# Tuning a minibinder against 5-formyltetrahydrofolate cyclo-ligase

The target is 5-formyltetrahydrofolate cyclo-ligase.

Target sequence: MEKSEKNDIRALIKEQRRSLESAAESLWNDSICEQLLNMDDILKAFCVYCYVSFRREAGTWRFMETLLKQGKCVAVPKVVGKNLEFYSISGKTDLEEGVMGIMEPKPSCLRIHDPGAPVIVPGIAFDQSGNRIGYGGGYYDRLFEKEPNHPRIAIAYGFQILEHIPTEPHDKRVDWIITP

Starting minibinder: SDDDSVQLVIFKKGRRLALTLIVKVGNRKYRLYAMLDEDGNLTMALKITEEDDDGNKRIRYFMWRFRPGREPESGEISEEEYYDLLEDFLIFV

In silico complex, binder last:
Amino acid sequence: MEKSEKNDIRALIKEQRRSLESAAESLWNDSICEQLLNMDDILKAFCVYCYVSFRREAGTWRFMETLLKQGKCVAVPKVVGKNLEFYSISGKTDLEEGVMGIMEPKPSCLRIHDPGAPVIVPGIAFDQSGNRIGYGGGYYDRLFEKEPNHPRIAIAYGFQILEHIPTEPHDKRVDWIITP
Amino acid sequence: SDDDSVQLVIFKKGRRLALTLIVKVGNRKYRLYAMLDEDGNLTMALKITEEDDDGNKRIRYFMWRFRPGREPESGEISEEEYYDLLEDFLIFV
């Protein structure tokens, strides 16, 4: 089966992201942040794995900054070979622009290995069953295959929630989907 | 200089080709992303960062698009347009 259906969804969602108004985006990010901060898995965690939001993705900076102020460990992903590794940061000055143009932790950052840490999961589209379409690299699918005990908390704007997501055998589901 | 560098990464996926080229020379850094699809459409996006002696940065963005049977397209673009192209690149690879 071709990946053309997934790519059609990616194109559709990208177009909707382009038309976001800043005021709506800000309000949605605040709602998502507040919901995340009140989740039991987040409240009890010493360390949280969290992606660094890119452009018009559901924003993660207010959430990460709040966790840092609370004294929690915040670990962000870096692509190493075909896998993700997670590295502790103290703020934006610990980040640099990676080869793919996504912000990554600097080489001086400490690698974190906490196979029970809650993971804030990015994606382009989701459905109510927890299925997810990412950018197509399979990085989170491989993470969850290797480390199956992470709580998997996706965040998304409302328009990213579809009735049906096409799936393949190796796709991994998320446990929660937080929307504005 | 000692801080100068070149980094080139090439992606091949069937008939699709893509590359990342990052060049740092002196106080300038060039980031080029290029993707060539199965139909022969070539799209490129370039980010140029120049840092002055005071640490202030000037950033400019450019694009090129070559489609078979059509006139070439190029020019300086906005930050928003550049990052839209980068998102296309991330999906493409």
């Amino acid at each position: 089966m071709e990946k053309s259906e997934k790519n059609d969804i990616r194109a559709l969602i990208k177009e909707q992201r382009r038309s976001l108004e800043s005021a709506a985006e800000s309000l949605w990010n605040d709602s998502i942040c507040e919901q995340l901060l009140n989740m039991d898995d987040i409240l009890k965690a010493f360390c949280v794995y969290c992606y660094v939001s890119f452009r018009r993705e559901a924003g993660t900076w207010r959430f990460m900054e709040t966790l840092l102020k609370q004294g929690k460990c915040v670990a962000v992903p870096k692509v190493v070979g075909k896998n993700l590794e997670f590295y502790s940061i103290s703020g934006k000055t610990d980040l640099e622009e990676g080869v793919m143009g996504i912000m990554e932790p600097k080489p001086s950052c400490l690698r974190i290995h906490d196979p029970g840490a809650p993971v804030i999961v990015p994606g382009i589209a989701f459905d109510q069953s927890g299925n997810r379409i990412g950018y197509g690299g399979g990085y989170y699918d491989r993470l969850f295959e290797k480390e199956p005990n992470h709580p998997r908390i996706a965040i998304a704007y409302g328009f990213q929630i579809l009735e049906h997501i096409p799936t393949e055998p190796h796709d991994k589901r998320v446990d929660w989907i937080i929307t504005p | 200089s000692d801080d100068d560098s070149v980094q080139l990464v090439i992606f091949k996926k069937g008939r699709r080709l893509a590359l990342t080229l990052i060049v740092k020379v002196g106080n300038r850094k060039y980031r080029l992303y290029a993707m060539l699809d199965e139909d022969g459409n070539l799209t490129m996006a370039l980010k140029i960062t120049e840092e002055d002696d005071d640490g202030n940065k000037r950033i400019r963005y450019f694009m090129w698009r070559f489609r078979p049977g059509r006139e070439p397209e190029s020019g300086e673009i906005s930050e928003e347009e550049y990052y839209d192209l980068l998102e296309d690149f991330l999906i493409f690879v």

Every structure and outcome here is a computed prediction, and none rests on a measurement.

## 1. Q7I

The binder's Q7, on its first strand, only grazes target V99. Changing it to isoleucine is predicted to boost binding, and this variant becomes the current lead.

I7 now rests against V99, while elsewhere binder L90 loses contact with target Y135. The likely benefit is that a branched hydrocarbon suits a valine neighbor better than a polar amide does. Isoleucine also sits comfortably in strands.

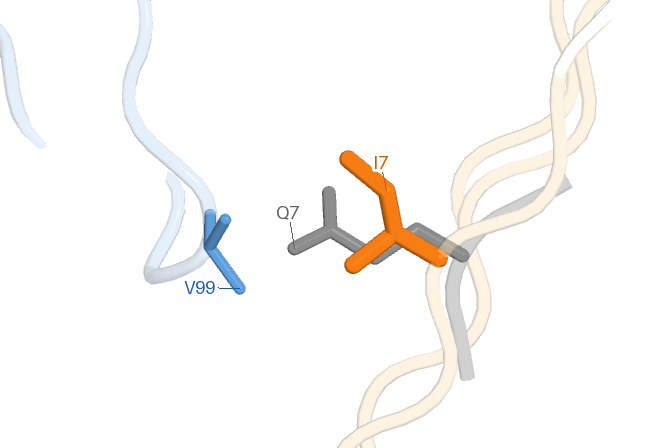
Q7I beside target V99, with the old side chain in gray, the new one in orange and the target in blue. Here and below, any dashes link polar atoms that lie close in one sampled model; the text goes by what most predictions agree on, which may be fewer bonds.

## 2. E80D+E87R

Two glutamates on the binder's helix change together. In the current lead, E80 forms a salt bridge with target R56, while E87 leans on target K14, pairs with R17 and hydrogen-bonds to Y135. Predicted affinity rises, so both mutations are carried forward.

D80 pairs with target R55 and stays against R56. R87 lies along target R17, F54 and Y135, hydrogen-bonding to Y135 and the backbone of R55. Binder L90 regains target Y135, though binder D84 loses its bonds to target K14 and R18, and binder L86 leaves target F54. Arginine's reach may outweigh the cost of a positive charge near R17, but this variant alone cannot divide the credit between the mutations.

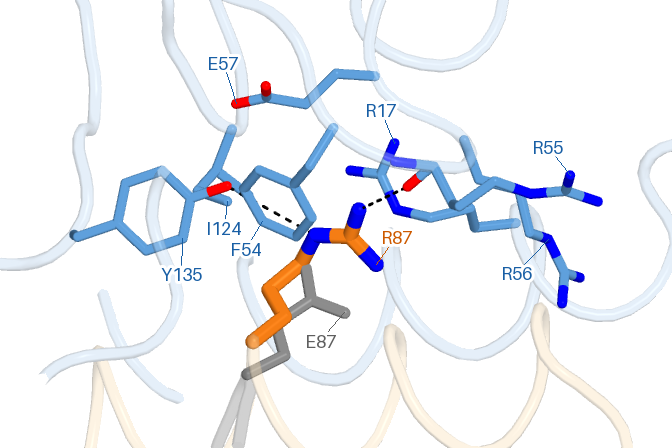
E87R among target residues including R17, F54, R55 and Y135.

## 3. K29E

This mutation reverses the charge of K29, a residue on the binder's third strand with no lasting hold on the target. Predicted binding is essentially unchanged, and the current lead keeps its lysine.

E29 ends up near the like charge of target E97. Any repulsion seems to matter little, perhaps because water screens it.

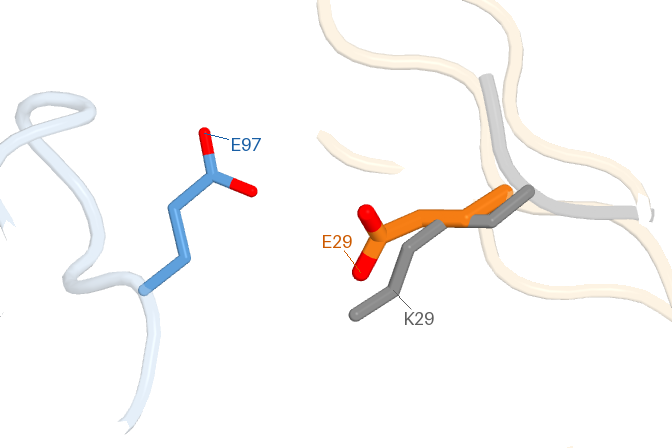
K29E and target E97.

## 4. R31T

Further along that strand, binder R31 lies against target E97, forms a salt bridge with it and hydrogen-bonds to the backbone of E97 and G98. Threonine in its place is predicted to destabilize the complex, so R31 stays.

T31 manages a hydrogen bond to E97, and its neighbors adjust: binder K29 pairs with E97, and target V99 gains contacts with binder V9 and T20 while losing those with I22 and Y33. This reshuffle apparently cannot replace the arginine's charge and its grip on the backbone.

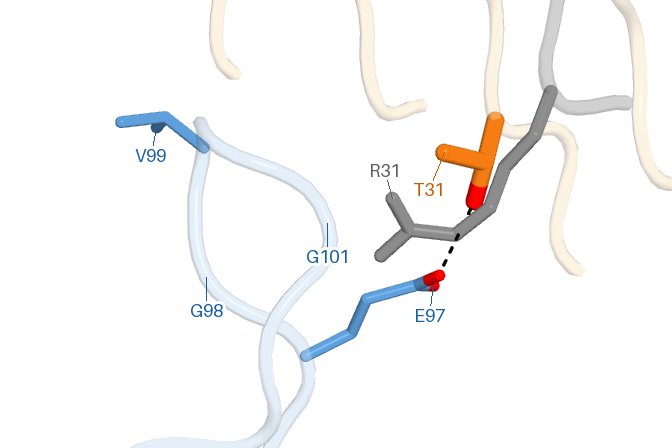
R31T with target E97, G98, V99 and G101.

## 5. D88L

On the binder's helix, D88 sits against target K14 and makes a salt bridge with it. The leucine variant is predicted to bind worse and is set aside.

L88 hardly reaches K14. The probable cost is a lost charge pair, with almost no hydrophobic contact in return.

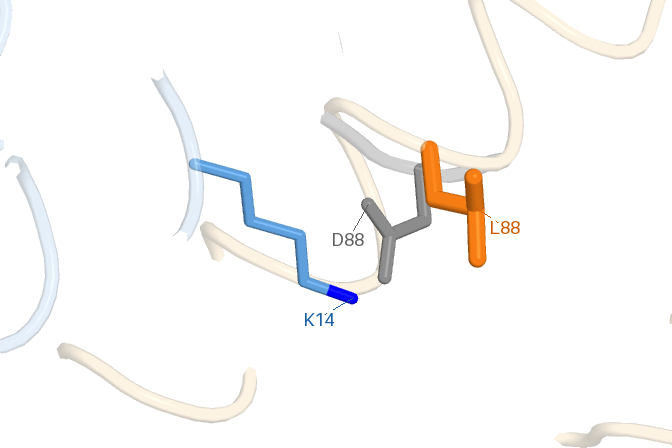
D88L next to target K14.

## 6. E79V

Another acidic residue on the helix, binder E79, touches target R55 and pairs with its charge. Swapping in valine leaves predicted affinity about level, and the current lead stands.

V79 keeps the contact without the salt bridge. That bridge may be dispensable because binder D80 already offers a negative charge to the same part of the target.

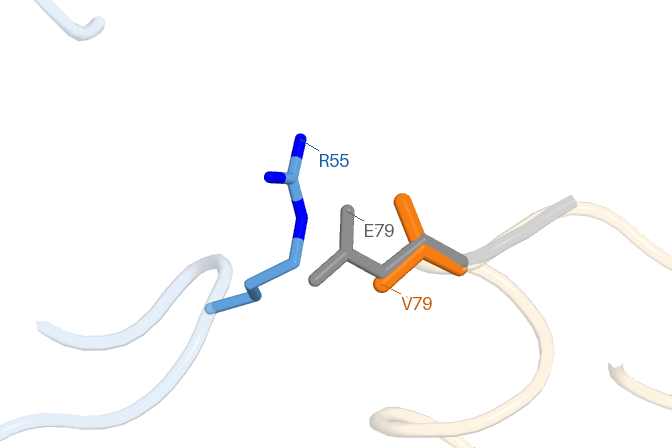
E79V next to target R55.

## 7. T20I

T20, on the binder's second strand, rests against target V99. Replacing it with isoleucine brings a predicted gain, and I20 joins the current lead.

The new side chain meets the same valine, while binder F89 loses contact with target M100. Isoleucine keeps threonine's branched shape but trades the hydroxyl for hydrocarbon, which plausibly makes a better match for V99.

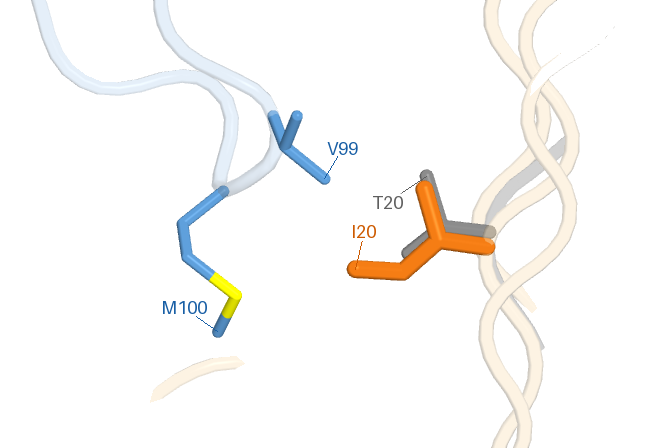
T20I with target V99 and M100.

## 8. I91L

Near the end of the binder's helix, I91 nestles against target R10 and Y135. Its isomer leucine is predicted to diminish binding, so isoleucine remains.

L91 touches the same residues, and the contacts do not explain the difference. The position of the side chain's branch may affect how closely it fits.

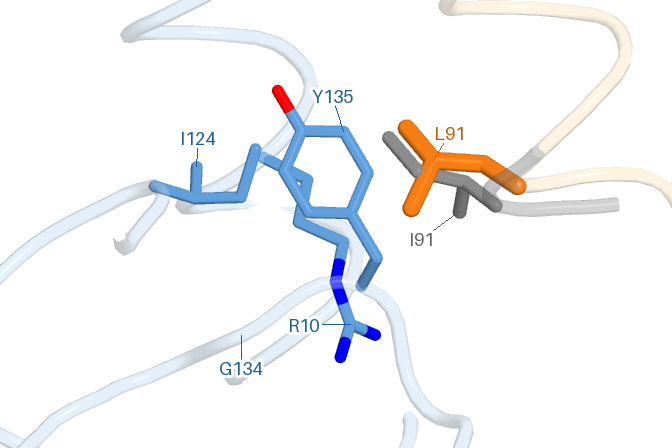
I91L with target R10, I124, G134 and Y135.

## 9. R87E

This variant returns binder position 87 to glutamate while keeping D80. In the current lead, R87 contacts target R17, F54 and Y135 and hydrogen-bonds to the backbone of R55. Predicted affinity falls, and R87 is retained.

E87 recovers its salt bridge to R17 and hydrogen bond to Y135, and touches target K14, F54 and Y135. Binder D84 and L86 regain their earlier contacts, while binder D80 and D88 sit less closely against target R56 and K14. Because only position 87 changes, this comparison supports arginine in its own right. Its reach to the R55 backbone may be worth more than the obvious charge match.

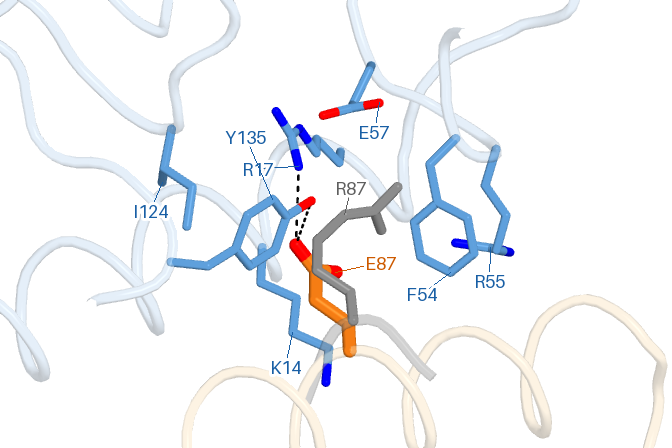
R87E among target residues including K14, R17, F54, R55 and Y135.

## 10. R31I

Binder R31, with its salt bridge to target E97 and hydrogen bonds to the backbone of E97 and G98, now becomes isoleucine. The result is a large predicted loss, and the current lead is unchanged.

The variant cannot be placed reliably on the target, so there are no new contacts to interpret. An isoleucine side chain offers neither charge nor hydrogen bonds. Together with the threonine result, this suggests that the site depends on a long, positive hydrogen-bond donor.

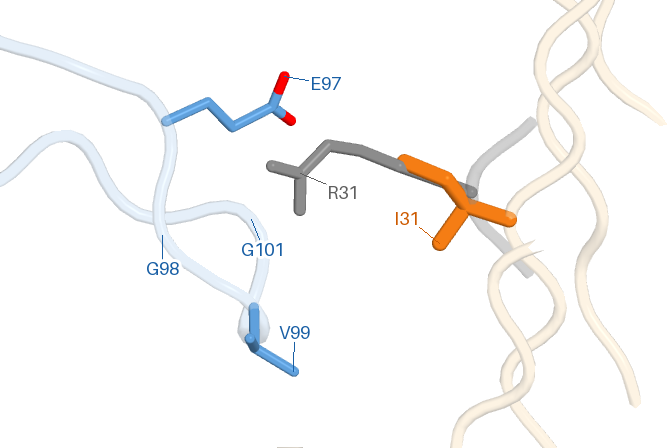
R31I with target E97, G98, V99 and G101.

## 11. I20F

Binder I20 sits against target V99, and this mutation puts an aromatic ring there. Phenylalanine is predicted to destabilize the complex severely, so I20 stays.

F20 touches target M100 as well as V99, so a shortage of contacts does not account for the result. A rigid, bulky ring may crowd a space that accommodates threonine and suits isoleucine.

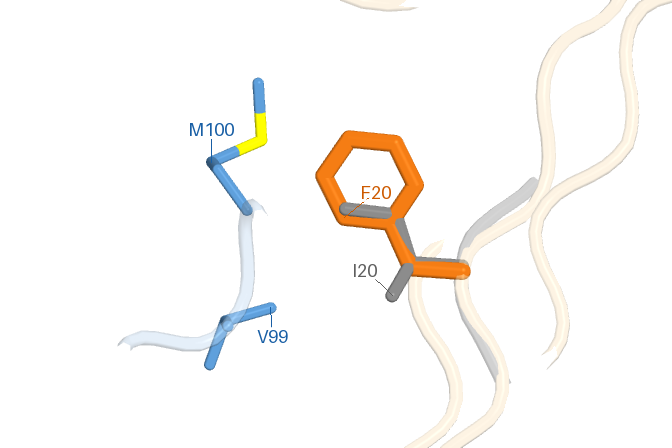
I20F with target V99 and M100.

## 12. V9G+D84T

Both binder residues make only glancing contact: V9, on the first strand, with target V99, and D84, on the helix, with target R17, R18 and R56. With glycine and threonine in their places, the variant is predicted to bind far worse. Neither mutation is kept.

G9 has no stable target contact, T84 just brushes target K14 and R18, and binder I20 picks up target M100. These small shifts explain little. Glycine may loosen the sheet, or removing an acid may weaken attraction to a positive patch, but the two effects cannot be separated here.

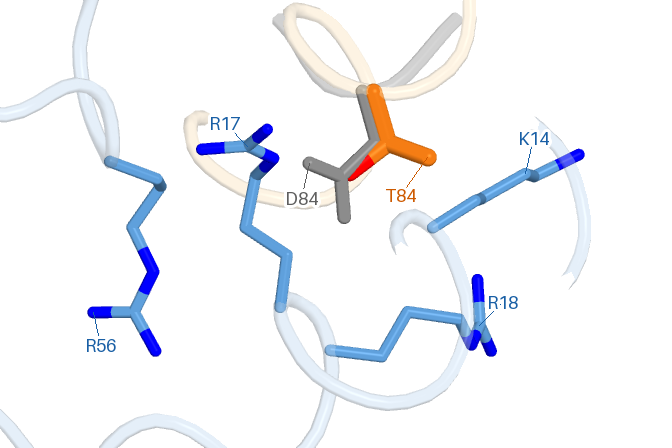
D84T with target K14, R17, R18 and R56.

## 13. L90V

From the binder's helix, L90 fits among target F54, M100, I102 and Y135. When it is shortened to valine, predicted affinity falls sharply, and the current lead keeps leucine.

V90 only skims M100 and Y135. Binder F89 regains target M100, but binder Y83 loses target F54. Valine is probably too short to fill this hydrophobic pocket, and it is also less favorable in a helix.

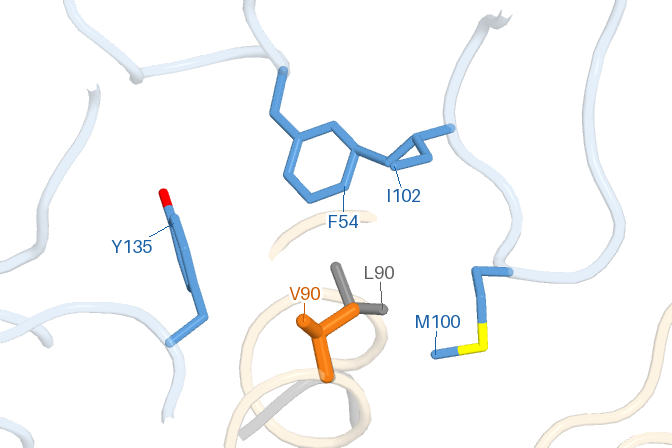
L90V with target F54, M100, I102 and Y135.

## 14. Y83E

Binder Y83, also on the helix, lies against target F54 and R55. Glutamate here is predicted to diminish binding and is not adopted.

E83 still touches R55 and hydrogen-bonds to its backbone, but the F54 contact is gone. Across the interface, binder R31 and Y33 shift their hydrogen bonds along the target backbone, and binder I20 reaches target M100. The new polar contact seems a poor trade for an aromatic ring against F54.

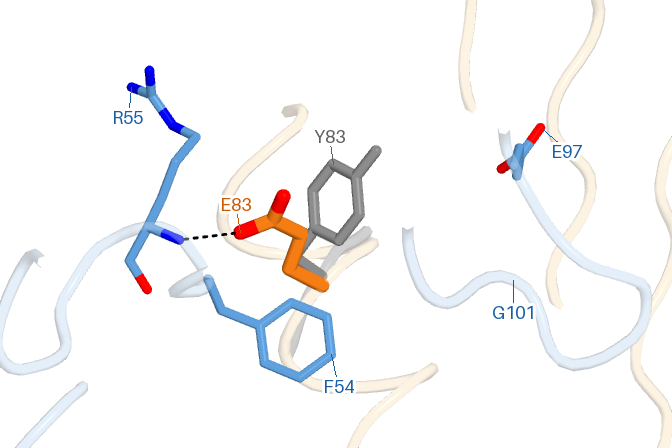
Y83E with target F54, R55, E97 and G101.

## 15. R87Q

Glutamine offers a neutral alternative to binder R87, which lies along target R17, F54 and Y135 and bonds to the R55 backbone. The predicted loss is large, and the current lead keeps arginine.

Q87 retains only the Y135 contact. Binder D80, D88 and L90 also lose their close fit against target R56, K14 and F54, respectively. A reasonable reading is that this position needs a polar anchor along with its packing: arginine finds the R55 backbone, glutamate partly compensates through R17 and Y135, and glutamine does neither.

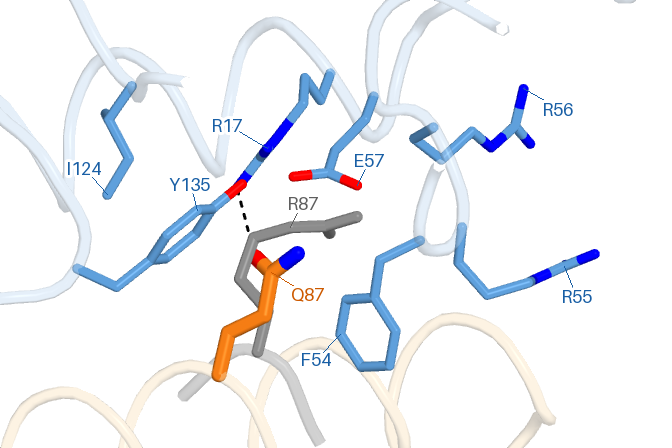
R87Q among target residues including R17, F54, R55 and Y135.

## The final design

The best design is Q7I+T20I+E80D+E87R. It is predicted to bind far better than the starting minibinder, and its interface is modelled with confidence.

Final sequence: SDDDSVILVIFKKGRRLALILIVKVGNRKYRLYAMLDEDGNLTMALKITEEDDDGNKRIRYFMWRFRPGREPESGEISEDEYYDLLRDFLIFV

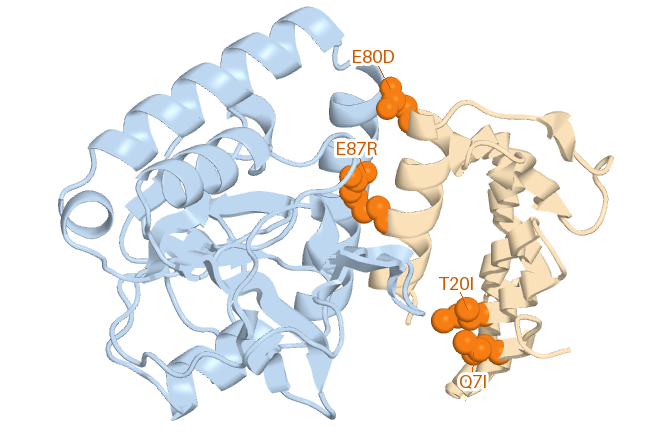
The final complex, with the target in pale blue, the binder in pale orange and the side chains that differ from the start as orange spheres.

## What this target wants from a binder

On the binder's sheet, the predictions favor medium-sized, branched hydrophobic side chains around target V99, with isoleucine at positions 7 and 20. They also favor arginine at binder position 31, where it engages both the charge of target E97 and the nearby backbone. Binder F11, I22, Y33 and K47 contact the same stretch of the target, though no variant tests them.

On the helix, the favored residues are leucine at 90 to fill the pocket of target F54, M100, I102 and Y135, isoleucine at 91, and tyrosine at 83 against target F54. Arginine is the best of the residues tried at binder position 87, despite nearby target R17. An acid at binder position 88 suits target K14, whereas the charge at binder position 79 appears optional. Binder D80 pairs with target R55 and R56, but its own contribution is never isolated.

The predictions argue against an aromatic ring at binder position 20, shorter side chains at 31, 87 or 90, leucine at 88 or 91, glutamate at 83, and the combination V9G+D84T. Much of this target surface is positive, yet none of the mutations that add an acid improves predicted binding. Side-chain fit and hydrogen bonds to the target's backbone appear to matter at least as much as matching charges.